Scientist: The surface this antibody Fv covers is a pair of helices and their neighbouring loops on a DUF3263 domain-containing protein from Blastococcus sp. CCUG 61487.

The target is: MADEDHAILRFADQWWRTPGAKEVAIVDQFGITPTRFYQRLAHLIRQPAAAAAEPVLVHRLQRILARRQARRHHTTGGQR

The starting design is: VH: EVQLVQSGAEVKKPGASVKVSCKASGYTFTDSLMHWVRQAPGQGLEWMGRIHPDNGDTNYAQKFQGRVTMTRDTSISTAYMELSRLRSDDTAVYYCARFQGWYWGQGTLVTVSS VL: QSVLTQPPSVSEAPRQRVTISCSGSSSNFRSSNFHWYQQLPGKAPKLLIYYNDSRRAGVSDRFSGSKSGTSASLAISGLQSEDEADYYCAAFVNKIRRWVFGGGTKLTVL

The two are predicted to dock like this:
């Protein structure tokens, strides 16, 4: 797994008080839009290399992204 | 291969300005943040700020706010850092760094002497 | 004040293990991830460890990182003369939206 992709996984595991704070941090730390970040993350967590390198983290992120996609919209309180 | 090639060393007098360039190759220039970091002789690394090359958005360290300007020219994949009202304690090697410091330019020595 | 504190220097004998610390205030660094850079004399910095404990491709497994609270550590085992360098920690401080470097640590292999 490429190091820059691994950095995306490690950032995504962090807890955030609000989705807005996470999106500001995505732009500030990666220089990409939140939409592009989540597209890359969704693609990345389906890769066998990601599951091999970070099996527990990838499984957790798959659950988090599935919940996020099911809601689509505003979240209240802290989210990963 | 990612490469960041910086402009050559400069000697400046106090009160002048300097503009250092950083030409990027080996990646899509507008897809990564570009940072500027300086290092005075015998001292540590000091983050100066960063630019988002796609839209030109900048964020500067408080110490340099008002004296530093970071720009880019996307047509030639080049970032620039300009520091104005130079003083002797601005003598340093100035680095550009792509992403979160994954790739660094070779450094540009700027000497400020009367 | 957003400061990362490192010891100015550390030294240890060849083949031994050394640890370099990096400490920040809880108010500014609680949510930060720590990154580590090696700077050989006369060279640009090189990223070793990102996001606390992830090793960059091509970096020897003798280098490892860890985080506890708002403190980070870089450990180097099996010390070699080639490891003599300056080492910097860095973190993005979410509260101020800025990067901060530690003061740096000079490693000497005696």
């Amino acid at each position: 797994m490429a190091d820059e992709d691994h950095a995306i996984l490690r950032f995504a595991d962090q807890w955030w008080r609000t989705p807005g704070a996470k999106e500001v941090a995505i732009v500030d730390q990666f220089g990409i839009t939140p939409t592009r970040f989540y597209q890359r993350l969704a693609h990345l967590i389906r890769q066998p290399a990601a599951a091999a390198a970070e099996p527990v983290l990838v499984h957790r992120l798959q659950r988090i992204l599935a919940r996020r996609q099911a809601r689509r919209h505003h979240t209240t309180g802290g989210q990963r | 291969e990612v490469q960041l090639v910086q402009s050559g060393a400069e000697v400046k007098k106090p009160g002048a300005s300097v503009k250092v360039s950083c030409k990027a190759s080996g990646y899509t220039f507008t897809d990564s943040l570009m940072h500027w970091v300086r290092q005075a002789p015998g001292q540590g690394l000091e983050w100066m700020g960063r630019i988002h090359p796609d839209n030109g958005d900048t964020n500067y360290a408080q110490k340099f706010q008002g004296r530093v300007t970071m720009t880019r020219d996307t047509s030639i994949s080049t970032a620039y850092m300009e520091l104005s009202r130079l003083r002797s304690d601005d003598t340093a090697v100035y680095y550009c760094a792509r992403f979160q410091g994954w790739y660094w330019g070779q450094g540009t020595l700027v000497t400020v002497s009367s | 004040q957003s400061v990362l504190t490192q010891p100015p220097s550390v030294s240890e004998a060849p083949r031994q293990r050394v640890t370099i610390s990096c400490s920040g205030s809880s108010s500014n660094f609680r949510s930060s991830n720590f990154h580590w850079y090696q700077q050989l004399p006369g060279k640009a910095p090189k990223l070793l460890i990102y996001y606390n404990d992830s090793r960059r491709a091509g970096v020897s497994d003798r280098f490892s990182g860890s985080k506890s609270g708002t403190s980070a550590s870089l450990a180097i085992s099996g010390l070699q003369s080639e490891d003599e360098a300056d080492y910097y920690c860095a973190a993005f401080v979410n509260k101020i939206r800025r990067w901060v470097f530690g003061g740096g640590t000079k490693l000497t292999v005696l």

Colleague: That surface mixes charged side chains with nonpolar patches and exposed backbone. All structures and outcomes here are computed, with no experimental check. Numbering runs sequentially along each chain, and residues not labelled heavy or light are the target's.

Scientist: Light Arg97 rests on Val24 and forms a salt bridge with Asp28. I'm curious whether light Arg97Lys leaves the target bound more firmly.

Colleague: No, less firmly in the prediction, so the starting design remains the running best. Lysine still meets Val24, but the salt bridge goes, as does light Tyr50's hydrogen bond to Asp3. In this setting the shorter side chain seems less able to engage Asp28.

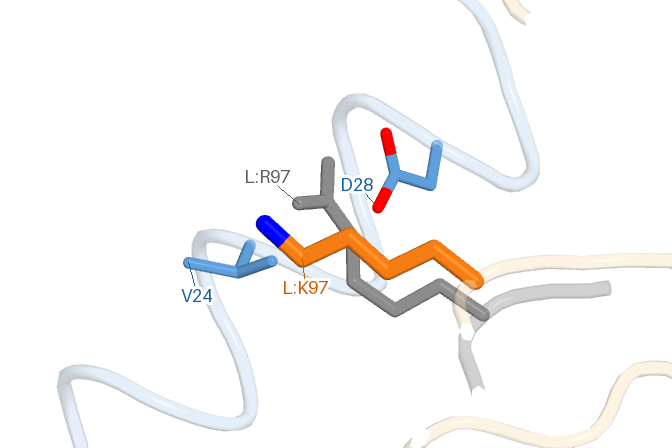
Light Arg97Lys beside Val24 and Asp28, with the old side chain gray, the new one orange and target residues blue. Only one of the repeated predictions is pictured each time, with dashes for its possible hydrogen bonds; the text follows the consensus of the predictions, so the two can differ.

Scientist: Heavy Trp102 lies against Asp3, Glu4 and Ala7. Is heavy Trp102Phe likely to make the binder stickier?

Colleague: Yes, it is predicted to be stickier, and it joins the running best. Phenylalanine touches the same residues, so the contacts don't explain the gain. The smaller ring may simply fit this helix face more comfortably.

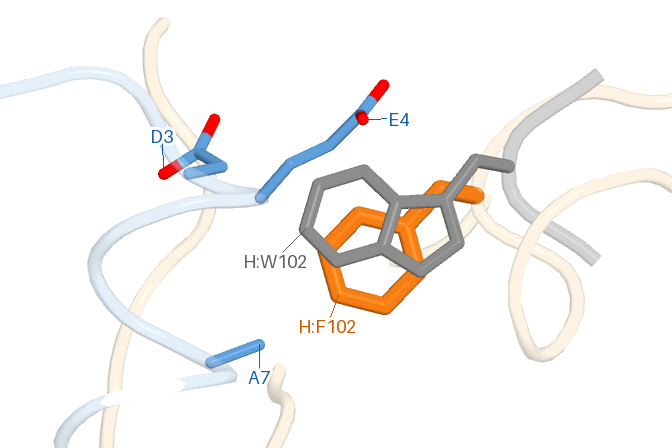
Heavy Trp102Phe with Asp3, Glu4 and Ala7.

Scientist: Light Asn52 only grazes Arg10, and light Ala57 hydrogen-bonds to Asp3 through its backbone. If we make light Asn52Lys + Ala57Leu, do we lose affinity?

Colleague: No, predicted affinity is kept, but with no gain the pair is set aside. Leucine retains the backbone bond and leans on Asp3, and light Tyr51 gains a hydrogen bond to Gln29. Lysine puts a positive charge near Arg10, which might offset those additions.

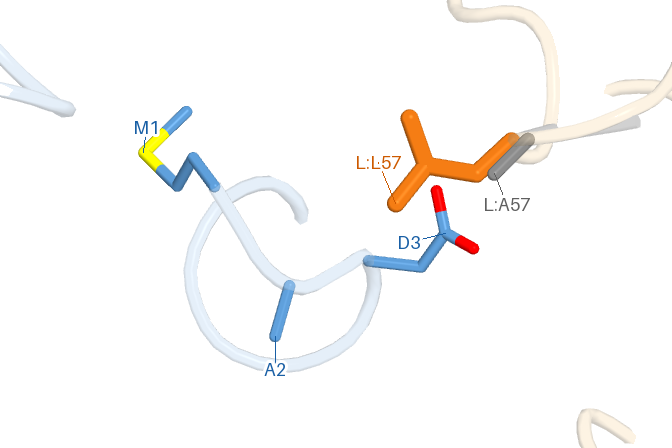
Light Ala57Leu with Met1, Ala2 and Asp3.

Scientist: In the running best, heavy His52 sits against Gly31. Does heavy His52Asn hold the target more firmly?

Colleague: Yes, more firmly in the model, and we carry it forward. Asparagine keeps that contact and hydrogen-bonds to the Gly31 backbone, although heavy Arg50 loses its salt bridge with Asp28. Glycine leaves its backbone accessible, which probably suits a compact amide.

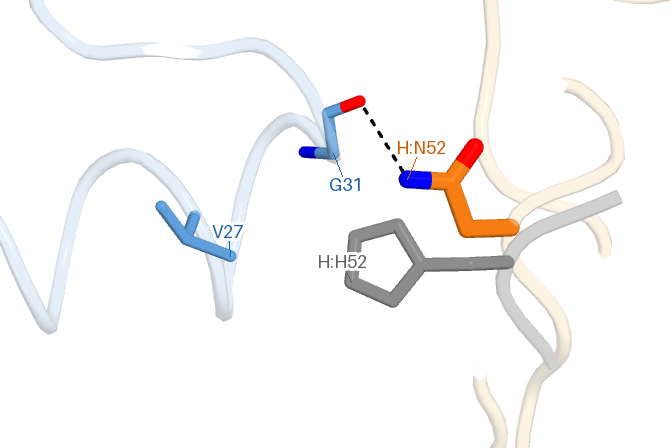
Heavy His52Asn with Val27 and Gly31.

Scientist: Back to light Ala57 and its backbone bond to Asp3. Would light Ala57Tyr be stickier?

Colleague: No, predicted binding is about unchanged, so alanine stays. Tyrosine makes the same bond and adds nothing. A main-chain contact presumably cares little which side chain is attached.

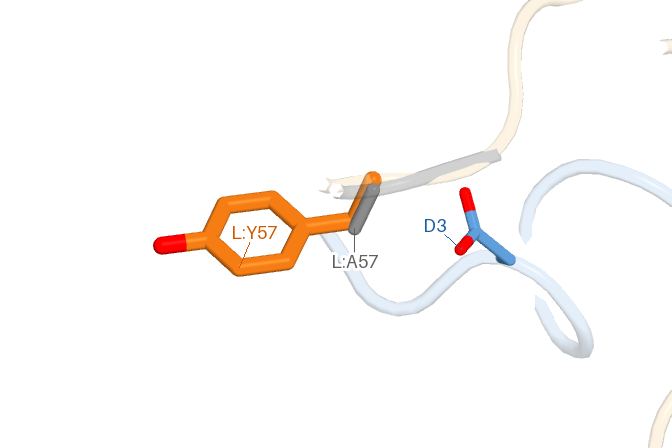
Light Ala57Tyr with Asp3.

Scientist: Heavy Leu33 covers Gln29, Phe30 and Gly31. Does heavy Leu33Thr cost us affinity?

Colleague: No, computed affinity holds level, and we keep leucine. Threonine gives up that packing for a hydrogen bond to the Gly31 backbone. Heavy Asn52 switches its bond to the Val27 backbone, heavy Arg50 regains its salt bridge with Asp28, and light Arg97 shifts its packing from Asp28 to Val24. It looks like an even trade.

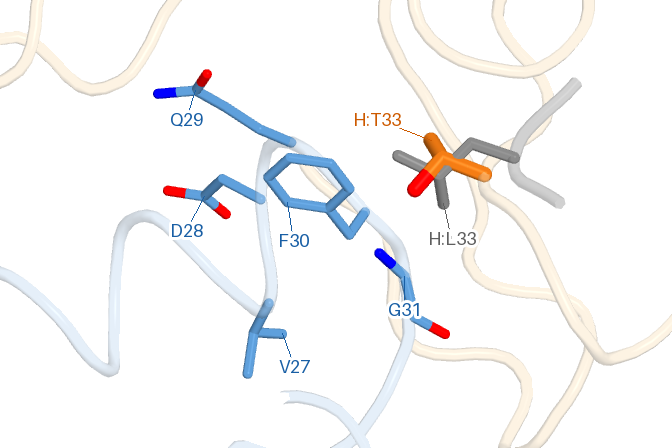
Heavy Leu33Thr with the stretch from Val27 to Gly31.

Scientist: Light Tyr51 lies across Ala7, Arg10 and Phe11, and its backbone hydrogen-bonds to Arg10. I wonder whether light Tyr51Val gives a firmer grip than the running best.

Colleague: No, the modelled grip is just as firm, and tyrosine remains. Valine keeps the backbone bond and the packing on Ala7 and Arg10. It misses Phe11, and heavy Phe99 leaves Ala7. Apparently a small nonpolar side chain can do enough here.

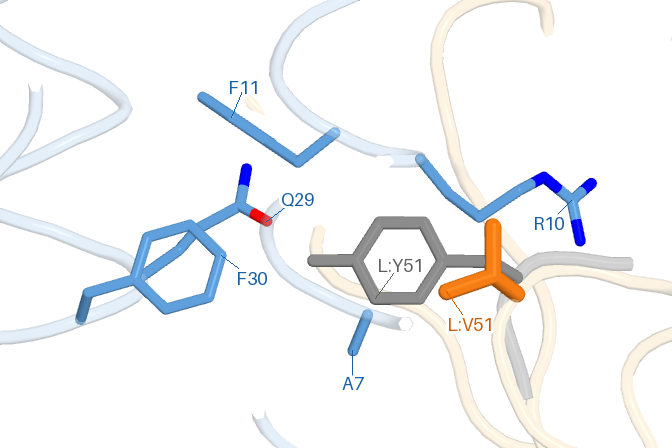
Light Tyr51Val with Ala7, Arg10, Phe11, Gln29 and Phe30.

Scientist: Heavy Arg50 now only brushes Asp28. Is heavy Arg50His likely to add stickiness?

Colleague: No, it is likely unchanged, so the running best stands. Histidine is just as marginal against Asp28, which suggests this position contributes little in the current design.

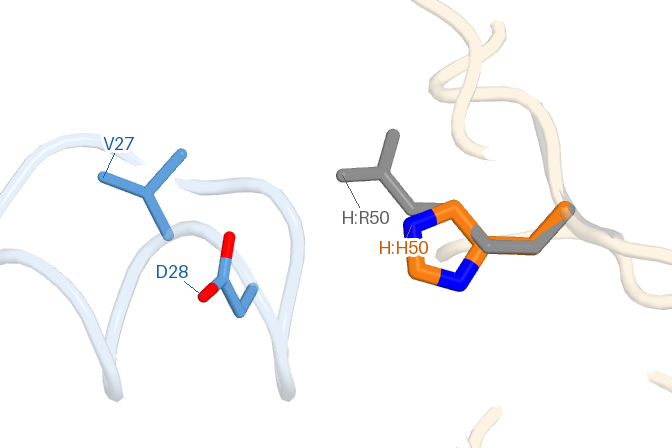
Heavy Arg50His with Val27 and Asp28.

Scientist: Light Ser54 hydrogen-bonds to Arg10. If we make light Ser54Glu, does affinity drop?

Colleague: No, predicted affinity is about the same, and the mutation isn't adopted. Glutamate lies against His6 and Arg10, with a hydrogen bond to the first and a salt bridge to the second. It also approaches the target's own Glu54, and that repulsion may cancel the benefit.

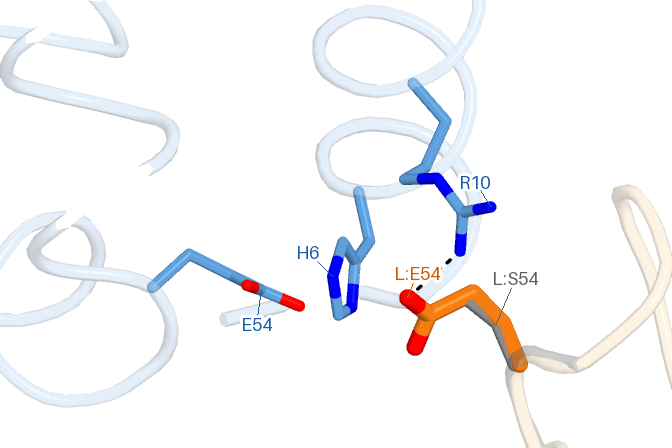
Light Ser54Glu with the target's His6, Arg10 and Glu54.

Scientist: Light Tyr51 still spans Ala7, Arg10 and Phe11, while light Phe92 rests on Asp28 and Gln29. Does light Tyr51Met + Phe92Arg bind more firmly?

Colleague: No, far less firmly by prediction, and we discard the pair. Methionine touches Arg10 and Phe11 but loses Ala7 and the backbone bond. Arginine meets Ala25, Asp28 and Gln29, with a salt bridge to Asp28, which heavy Arg50 also pairs with again. However, light Arg56 loses its salt bridge with Asp3 and heavy Phe102 comes off Glu4. Gains around Asp28 may not repay a looser hold on the first helix, though neither mutation can be singled out.

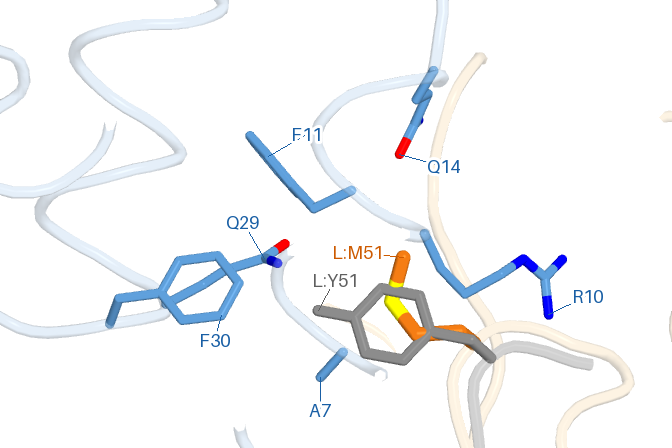
Light Tyr51Met with Ala7, Arg10, Phe11, Gln14, Gln29 and Phe30.

Scientist: Light Asp53 forms a salt bridge with Arg10. Should we expect a stickier binder from light Asp53Gln?

Colleague: No, expect about the same, so aspartate stays. Glutamine lies against Arg10 without the charge pairing. Light Tyr51 loses its backbone bond to Arg10, and heavy Asn52 its packing on Gly31. The salt bridge seems dispensable, at least when another contact replaces it.

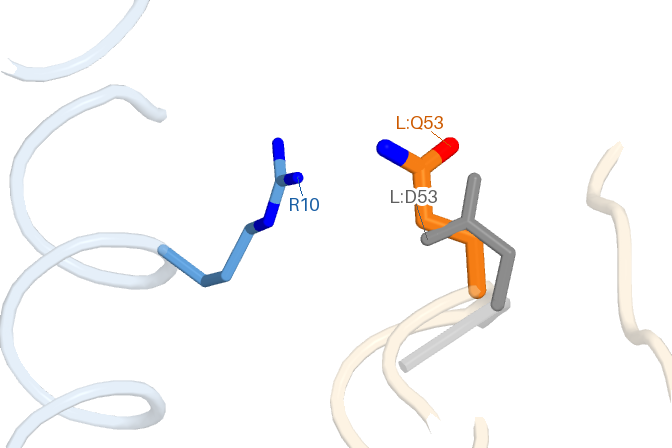
Light Asp53Gln with Arg10.

Scientist: Light Ser54 has its hydrogen bond to Arg10, and light Arg97 now both touches Asp28 and pairs with its charge. Do we lose affinity with light Ser54Val + Arg97Lys?

Colleague: No, we gain predicted affinity, and both mutations enter the running best. Valine nestles against His6 and Arg10, and this time lysine keeps the Asp28 salt bridge. Light Tyr50 trades a hydrogen bond to His6 for one to the Asp3 backbone, and light Tyr51 loses its backbone bond to Arg10.

Scientist: So is valine responsible, given how lysine fares in the first round?

Colleague: Possibly, since it supplies packing without bringing a negative charge near the target's Glu54. But the surrounding design differs from that round, and valine isn't tested alone, so the credit belongs to the pair.

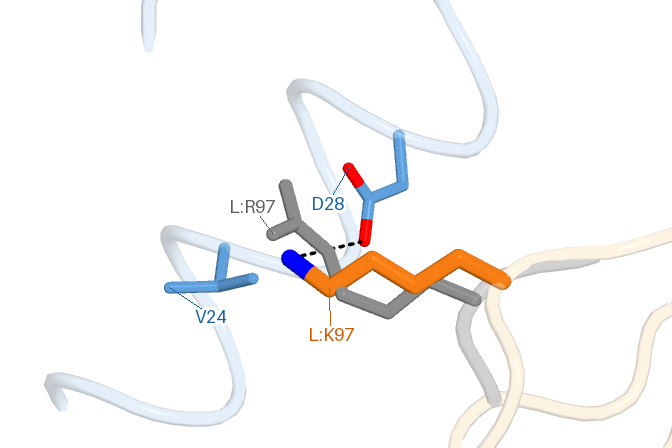
Light Arg97Lys with Val24 and Asp28.

Scientist: Heavy Tyr103 just skims Glu4, and light Asp53 still pairs with Arg10. I'd like to know whether heavy Tyr103Lys + light Asp53Tyr secures the target more firmly.

Colleague: No, the predicted hold is much weaker, so neither is kept. Both new side chains lack any stable contact with the target, and heavy Gln100 loses its hydrogen bond to the Gln29 backbone. Leaving Arg10 with no replacement contact could matter, as could a disturbed heavy-chain loop. This round can't separate the two.

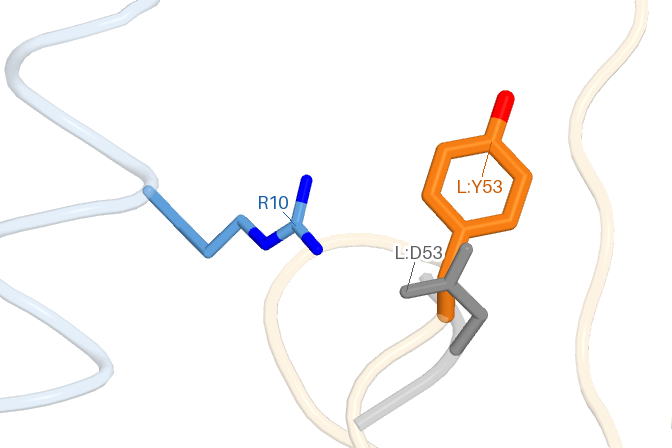
Light Asp53Tyr with Arg10.

Scientist: Heavy Phe102 lies on Asp3, Glu4 and Ala7. Is heavy Phe102Arg likely to be stickier?

Colleague: No, likely far less sticky, and phenylalanine stays. Arginine touches only Asp3 and forms no salt bridge, despite the acids nearby. Heavy Gln100 again loses its bond to Gln29. This spot seems to need a ring covering the helix face more than it needs an opposite charge.

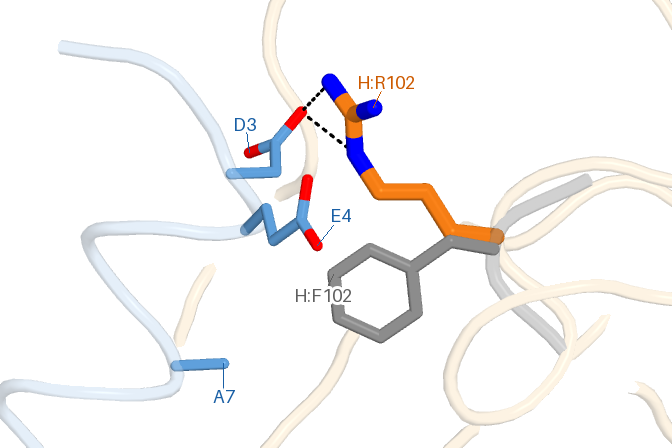
Heavy Phe102Arg with Asp3, Glu4 and Ala7.

Scientist: Heavy Ser32 makes only glancing contact with Phe30. Would heavy Ser32Asp lose us affinity?

Colleague: No, modelled affinity is maintained, and we leave the serine in place. Aspartate has no lasting contact with the target, so this position probably lies at the fringe of the interface.

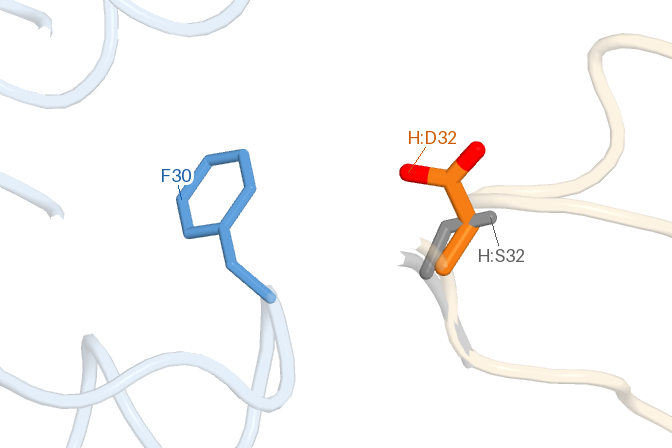
Heavy Ser32Asp with Phe30.

Scientist: Heavy Leu33 covers Gln29, Phe30 and Gly31, and light Tyr51 covers Ala7, Arg10 and Phe11. Does heavy Leu33Asp + light Tyr51Ser tighten the hold?

Colleague: No, the computed hold is far looser, and the pair is dropped. Aspartate touches only Gly31, and serine only Arg10, with a backbone hydrogen bond. Heavy Asn52 loses its bond to Gly31 and heavy Phe102 its contact with Glu4, while heavy Phe99 moves from Ala7 to Ile8. A few new contacts nearby don't compensate. Each position tolerates a smaller residue on its own, so the cost may come from greater polarity or from shrinking both at once.

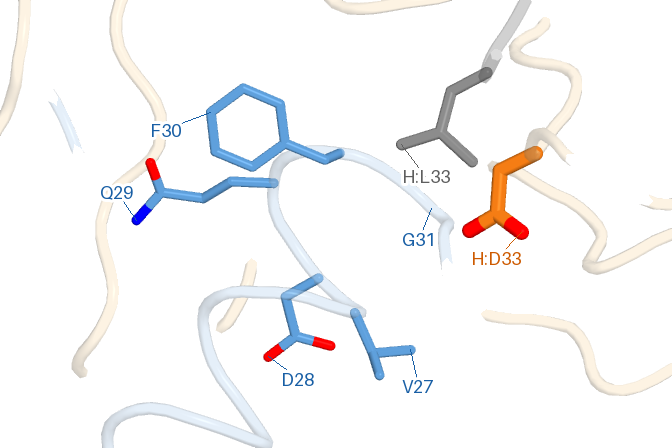
Heavy Leu33Asp with the stretch from Val27 to Gly31.

Scientist: Light Val54 sits against His6 and Arg10, and light Phe92 against Asp28 and Gln29. Is the binder likely to be stickier with light Val54Gln + Phe92Ser?

Colleague: No, it is predicted to be much less sticky, so the running best stands. Glutamine hydrogen-bonds to His6 and still touches Arg10, but serine has no steady hold on the target. Light Asp53 and light Lys97 lose their salt bridges, though heavy Arg50 regains its own and light Tyr51 bonds to Gln29. Losing the ring is a plausible cause, but it isn't isolated.

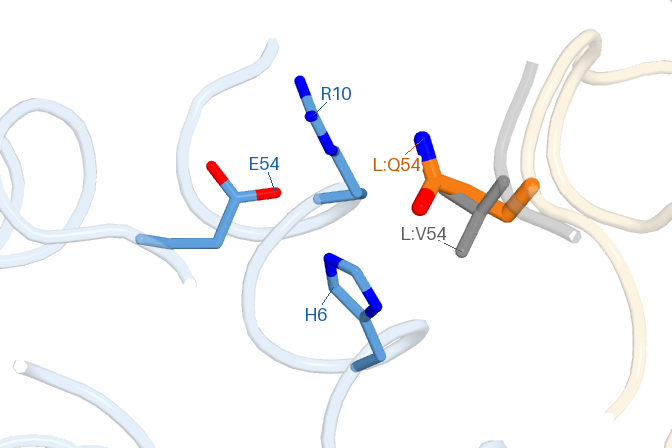
Light Val54Gln with the target's His6, Arg10 and Glu54.

Scientist: Which design comes out best overall?

Colleague: The one with heavy His52Asn + Trp102Phe and light Ser54Val + Arg97Lys. It is predicted to bind far better than the starting design, and its modelled interface is confident.

Its sequence is: VH: EVQLVQSGAEVKKPGASVKVSCKASGYTFTDSLMHWVRQAPGQGLEWMGRINPDNGDTNYAQKFQGRVTMTRDTSISTAYMELSRLRSDDTAVYYCARFQGFYWGQGTLVTVSS VL: QSVLTQPPSVSEAPRQRVTISCSGSSSNFRSSNFHWYQQLPGKAPKLLIYYNDVRRAGVSDRFSGSKSGTSASLAISGLQSEDEADYYCAAFVNKIKRWVFGGGTKLTVL

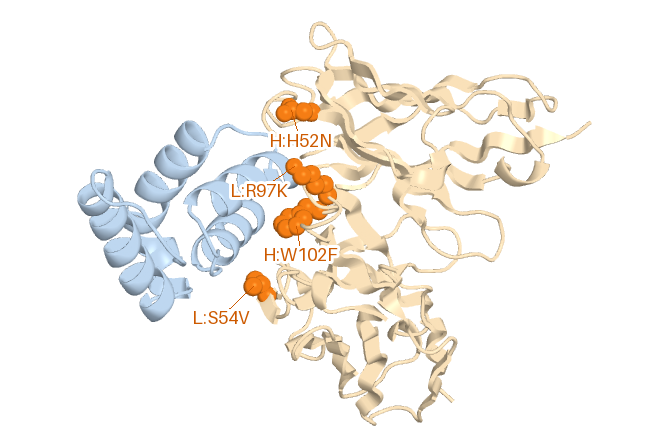
The whole final complex, with the target pale blue, the binder pale orange and side chains that differ from the start as orange spheres.

Scientist: What does this target want from a binder?

Colleague: The predictions favor aromatic cover over Asp3, Glu4 and Ala7, supplied by heavy Phe99, heavy Phe102 and light Tyr50, with phenylalanine preferred to tryptophan at heavy 102. Around Arg10 they favor nonpolar contact from light 51, where tyrosine or valine serves, and from light Val54. Light 53 can be aspartate or glutamine.

Along Asp28 to Gly31, they favor packing from light Phe92 and heavy Leu33, though threonine can replace the leucine. Amides at heavy Asn52 and heavy Gln100 bond to the target's backbone, while light Lys97 pairs with Asp28. Heavy Arg98 with Glu4, light Asn33 with Gln14 and light Asn94 with Trp16 and Gln29 also persist, though their importance is untested.

The predictions argue against arginine at heavy 102 and against stripping packing from several positions at once. They also suggest caution at light Phe92, since both pairs that replace it fare much worse. Heavy 32, heavy 50 and light 57 show little to gain, and an added salt bridge is no guarantee of better predicted binding.